# Side-chain swaps in a minibinder for the flavin reductase RutF

The target is the bacterial NADH-FMN oxidoreductase RutF, of the flavin reductase (DIM6/NTAB) family.

Target sequence: MNPEAKKKALRMITYGLYILTSKSGDRYSAGTVNWLSQSSFEPPLVMVGVKRDSGLHSTISESGVFAVNILASDQKEIASAFFKPTSVENDKINGYRFEQGETGSPLLVDLPAFFECRVVDKVERGDHTIFVGEVINAGVRKEAKPLVMWDTGWFYGG

Starting binder sequence: GYEGLTLNEAADIILELMDQAFAAAEELRDSDDGNKEAMEELRDDISDALTLLMRYQDAFEAEQPEKFEELIAKMQELLDTAEEYGYSLN

Every structure here is a computed model, and every binding outcome is a prediction rather than a measurement.

1. Swapping in Asp80Gln and Asn90Trp is predicted to weaken binding. In the starting design, Asp80 on the binder's helix 3 forms a salt bridge with target Lys7, and Asn90, at the tip of the binder's tail, rests against target Val33. The mutant has no reliable docked position. Losing the charge or crowding the tail could be responsible, but the two can't be separated. The starting design remains the incumbent.

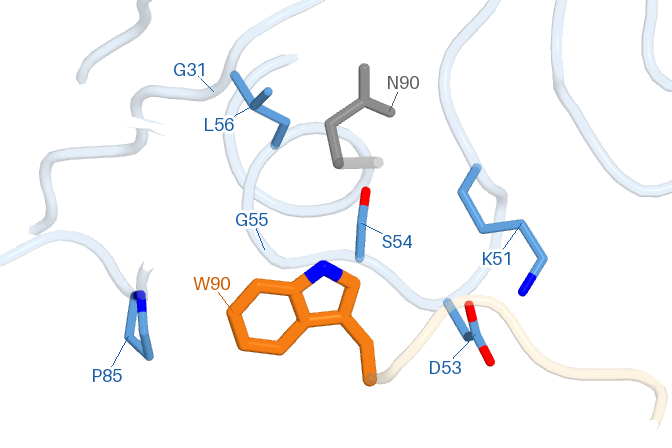
Asn90Trp overlaid on the incumbent's pose, with the old side chain gray, the new one orange, and target residues, including Lys51, Asp53 and Leu56, blue. Throughout, dashed lines are the polar contacts of just the one model drawn; only those that persist from model to model count as bonds in the text.

2. If Phe68His is introduced, the predicted verdict is severe impairment. Phe68, on helix 3, only grazes target Thr152, so its interface contacts don't explain why the mutant finds no convincing fit. Perhaps the hydrophobic ring supports the binder's own fold in a way that the more polar histidine cannot.

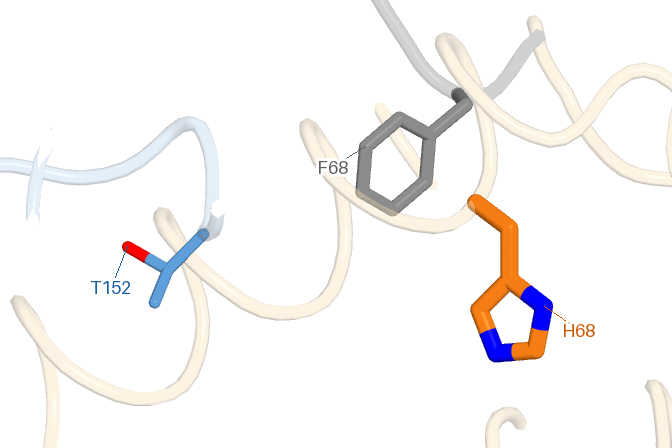
Phe68His overlaid on the incumbent's pose, beside target Thr152.

3. As for Gln57Asn, this mutant is expected to bind far more loosely. From helix 2, Gln57 hydrogen-bonds to target Lys76 and the backbone of target Asp151, while leaning on the neighboring Thr152. Asparagine keeps the amide but is one carbon shorter. Its placement is uncertain, though it plausibly falls short of those partners.

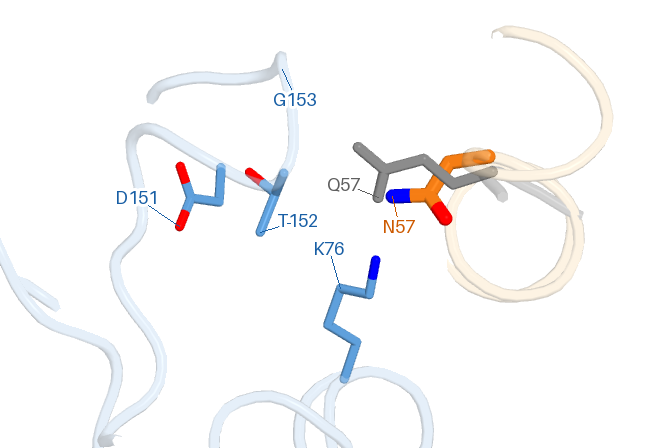
Gln57Asn overlaid on the incumbent's pose, with target Lys76, Asp151, Thr152 and Gly153.

4. Swapping in Asp58Tyr and Ile72Leu leaves a much weaker predicted binder. Asp58 on helix 2 just brushes target Lys76, and Ile72 on helix 3 sits against target Gly153. One swap trades a charge for a bulky ring, while the other moves a side-chain branch next to the target's backbone. Without a trustworthy model of the new complex, neither can be singled out.

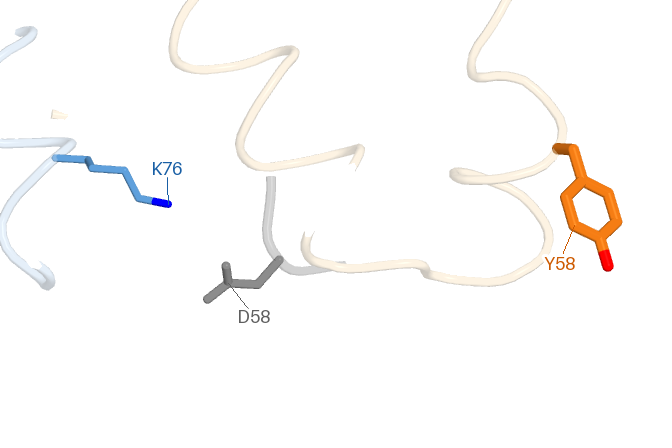
Asp58Tyr overlaid on the incumbent's pose, near target Lys76.

5. If Ser88Thr goes in, modeled binding suffers badly. Ser88 lies in the binder's tail, against target Lys51, and the mutant cannot be placed with confidence. Threonine keeps the hydroxyl but adds a methyl group close to the backbone, which may crowd this spot or change the shape the tail prefers.

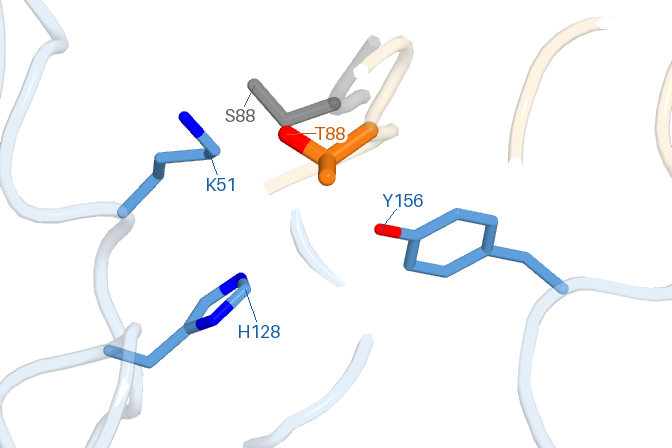
Ser88Thr with target Lys51, His128 and Tyr156.

6. With Gln57Glu, the binder is predicted to hold the target far more loosely, and no clear docking emerges. Glutamate has glutamine's reach and might seem a good partner for target Lys76, but it cannot donate a hydrogen bond to the backbone of target Asp151, itself an acidic residue. Together with the asparagine mutant, this suggests that both length and a neutral amide matter.

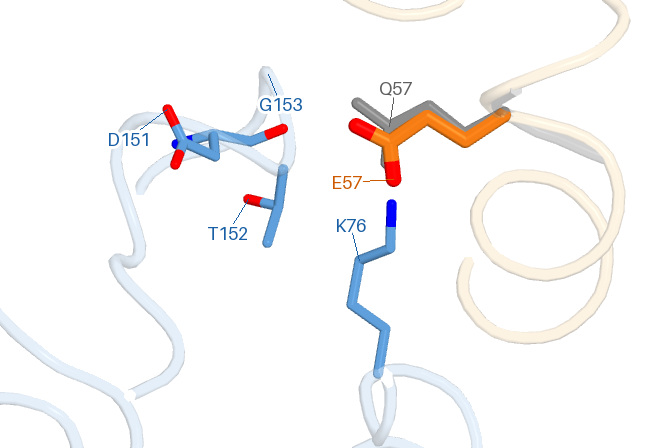
Gln57Glu overlaid on the incumbent's pose, with target Lys76, Asp151, Thr152 and Gly153.

7. Swapping in Ser47Asp makes for much weaker computed binding. Ser47 on helix 2 nestles against target Phe83 and Lys84. Aspartate could in principle pair with that lysine, yet the mutant has no dependable bound arrangement. A larger, charged group may be hard to accommodate so close to the phenylalanine. The starting design is still the incumbent.

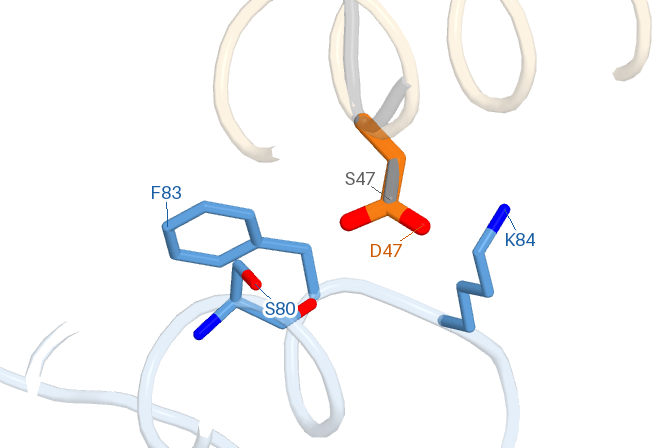
Ser47Asp overlaid on the incumbent's pose, with target Ser80, Phe83 and Lys84.

8. If Thr51Ile is introduced, the predicted verdict is improvement. Thr51 on helix 2 touches and hydrogen-bonds to target Ser80. Isoleucine gives up the bond but lies against both Ser80 and Lys84 of the target, suggesting that nonpolar surface is worth more here than a hydroxyl. Elsewhere, the backbone of binder Leu89 gains a hydrogen bond to target Tyr156, binder Gln57 trades its bond to target Lys76 for simple contact, and binder Asp80 loses its salt bridge to target Lys7. This mutant becomes the incumbent.

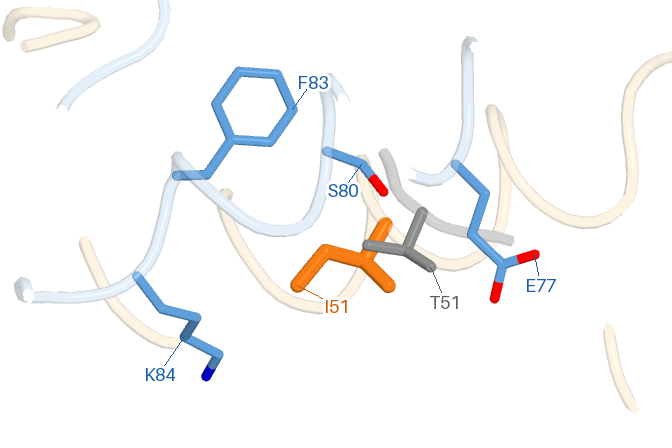
Thr51Ile with target Glu77, Ser80, Phe83 and Lys84.

9. As for Ser47Gly, the mutant is expected to bind more tightly. In the incumbent, Ser47 hydrogen-bonds to the backbone of target Phe83, whereas glycine only skims the surface. However, binder Glu40 and Arg43 now reach target Pro85, and binder Leu50 meets target Ser80. In exchange, binder Ile51 leaves target Lys84, and binder Met54 leaves target Ser80 and Phe83. Removing the side chain may let helix 2 settle differently, and tight space would also fit the aspartate result. Gly47 is carried forward with Ile51.

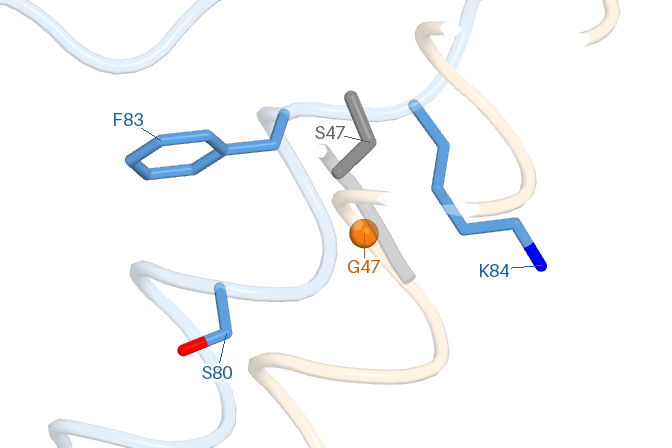
Ser47Gly with target Ser80, Phe83 and Lys84.

10. Swapping in Met54Ile and Gln57Val sharply weakens predicted binding. On the incumbent's helix 2, Met54 spans target Lys76 and Thr152, while Gln57 again hydrogen-bonds to target Lys76 as well as the Asp151 backbone. Both replacements are shorter and branched, and valine's side chain cannot form hydrogen bonds. The mutant's position is unresolved, and since changing Gln57 alone is already costly, the effect of Ile54 is unknown.

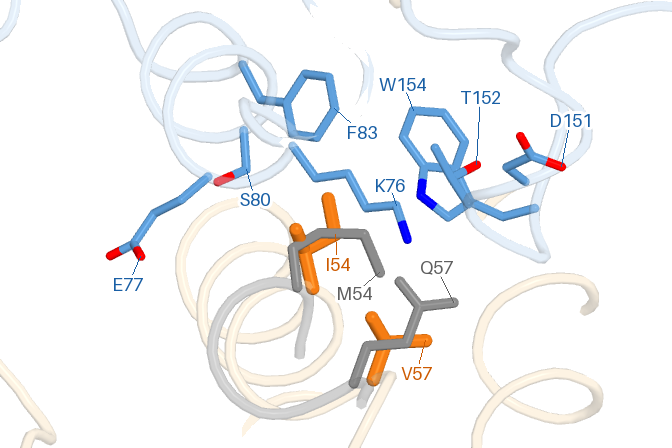
Met54Ile and Gln57Val with target residues including Lys76, Asp151, Thr152 and Trp154.

11. If Asp44Trp and Met54Asn go in together, the forecast for binding is a steep decline. Asp44 on helix 2 makes only glancing contact with target Lys84 and Pro85, and tryptophan adds considerable bulk there. Asparagine replaces methionine's flexible, nonpolar reach toward target Lys76 and Thr152 with a short polar group. Either could explain why no credible complex results.

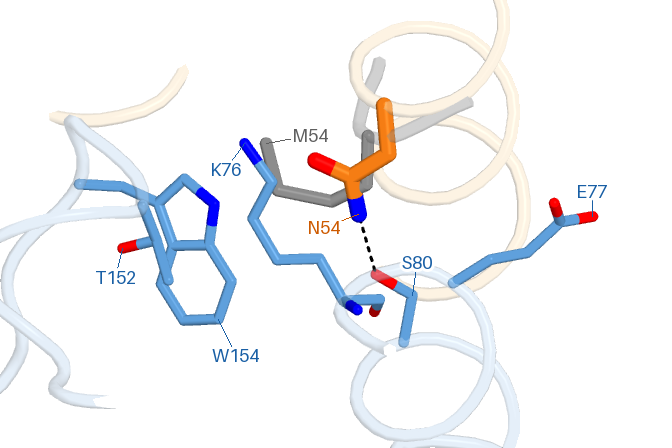
Met54Asn with target Lys76, Glu77, Ser80, Thr152 and Trp154.

12. With Leu50Phe, the modeled grip on the target is far looser. Leu50 on helix 2 fits against target Ser80, Phe83 and Trp154. Another ring might look appealing beside those aromatics, but the mutant doesn't dock convincingly. The likely reason is shape, since phenylalanine is larger and flatter than the leucine it replaces.

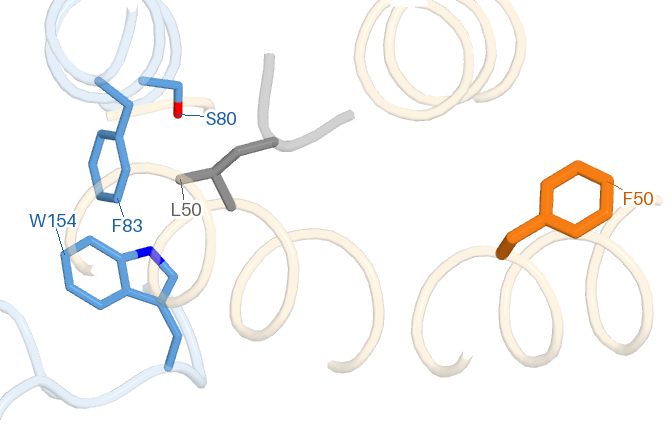
Leu50Phe overlaid on the incumbent's pose, with target Ser80, Phe83 and Trp154.

13. Swapping in Arg55Met and Tyr87Gln is predicted to leave a far weaker binder, with no well-defined placement. Arg55 on helix 2 lies along target Glu77 and forms a salt bridge with it, which neutral methionine cannot do. Tyr87 in the tail has only faint contact with target Phe83, though its ring may help organize the tail. Either loss could matter, and the incumbent stays.

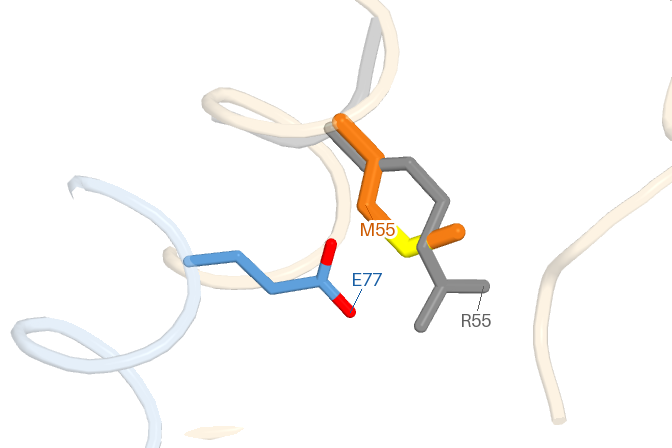
Arg55Met overlaid on the incumbent's pose, beside target Glu77.

14. If Glu40Asp and Tyr87Trp are introduced, the computed verdict is better binding. On helix 2, Asp40 keeps glutamate's charge and its contact with target Pro85. In the tail, where tyrosine hardly reaches target Phe83, Trp87 presses against both that residue and target Tyr156. The larger ring is a plausible source of the gain, but neither swap is tested alone. Both join the incumbent.

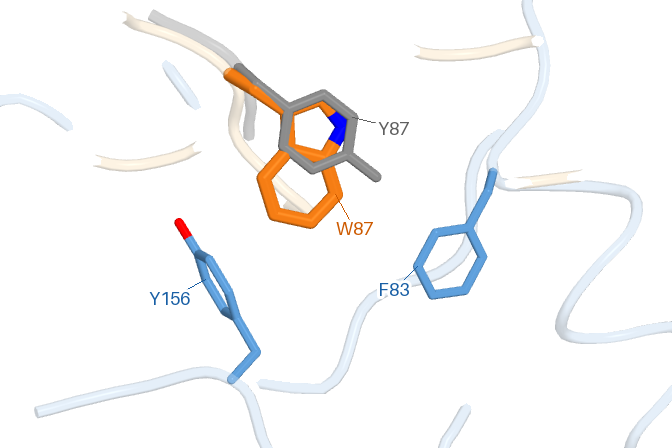
Tyr87Trp with target Phe83 and Tyr156.

15. As for Asp48Tyr with Leu50Gln, binding is expected to be much looser. On helix 2, Asp48 forms a salt bridge with target Lys84, and Leu50 sits among target Ser80, Phe83 and Trp154. The swaps remove that charge and put a polar amide against an aromatic patch. Both seem unfavorable, but the mutant's model is too uncertain to show what either does.

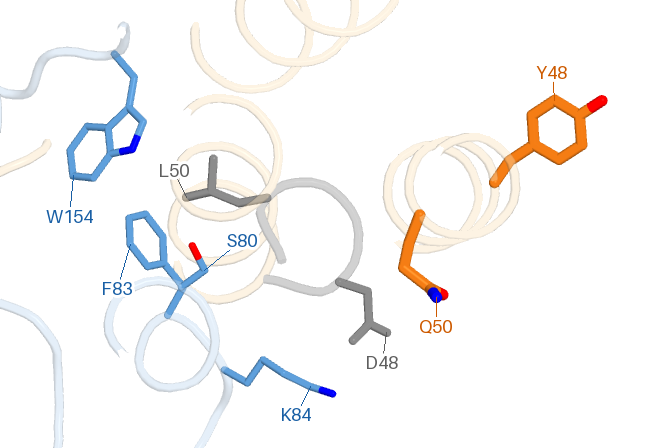
Leu50Gln and Asp48Tyr overlaid on the incumbent's pose, with target Ser80, Phe83, Lys84 and Trp154.

16. Swapping in Arg43Val and Ile72Leu gives a much weaker predicted binder. On helix 2, Val43 keeps arginine's contact with target Pro85 and adds the adjacent Lys84. On helix 3, Leu72 keeps target Gly153 but loses target Trp154. The binder's tail gains backbone hydrogen bonds to target Tyr156 and Thr32, while binder Asp40 loses target Pro85 and binder Leu89 loses target Asn34. These mixed changes don't explain so large a drop. Ile72Leu also appears in mutant 4, making it a suspect, though it is never isolated.

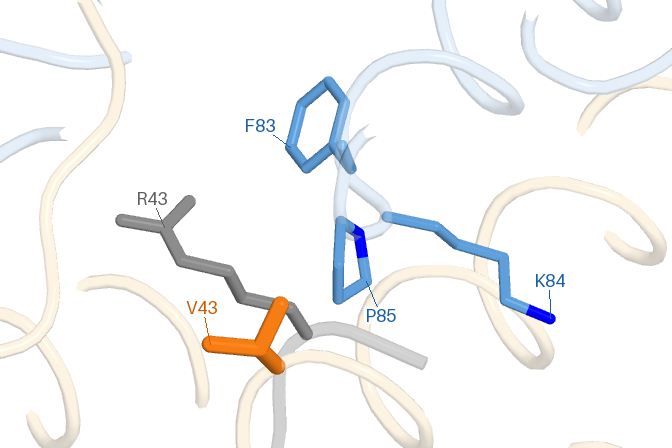
Arg43Val with target Phe83, Lys84 and Pro85.

The best design overall is mutant 14, which carries Glu40Asp, Ser47Gly, Thr51Ile and Tyr87Trp. It is predicted to bind far better than the start, and its interface is modeled with confidence.

Final binder sequence: GYEGLTLNEAADIILELMDQAFAAAEELRDSDDGNKEAMDELRDDIGDALILLMRYQDAFEAEQPEKFEELIAKMQELLDTAEEYGWSLN

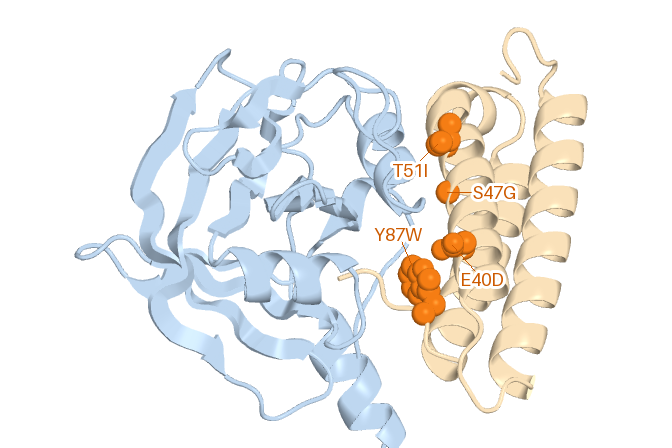
The whole final complex, with the target pale blue, the binder pale orange, and side chains that differ from the start as orange spheres.

What does this target want from a binder? The predictions favor well-fitted nonpolar side chains around its aromatic Phe83, Trp154 and Tyr156. The binder covers these with Leu50 on helix 2, Ile72 and Leu79 on helix 3, and Trp87 and Leu89 in the tail. Along helix 2, the models prefer glycine at position 47, where room seems scarce, and isoleucine over threonine at 51, facing target Ser80.

Around that patch, the favored design keeps its polar partners. The clearest case is binder Gln57, whose long, neutral amide reaches target Lys76 and the Asp151 backbone. Binder Asp48 and Arg55 pair with target Lys84 and Glu77, binder Met54 extends to target Thr152, and binder Asn90 hydrogen-bonds to target Asn34 and Trp35, although these binder positions are only tested in double swaps.

On the binder, the predictions argue against aspartate at 47, phenylalanine at 50, and a shorter or acidic side chain at 57. They also favor keeping the small Ser88 and the hydrophobic Phe68, where even modest-looking swaps carry a large predicted cost.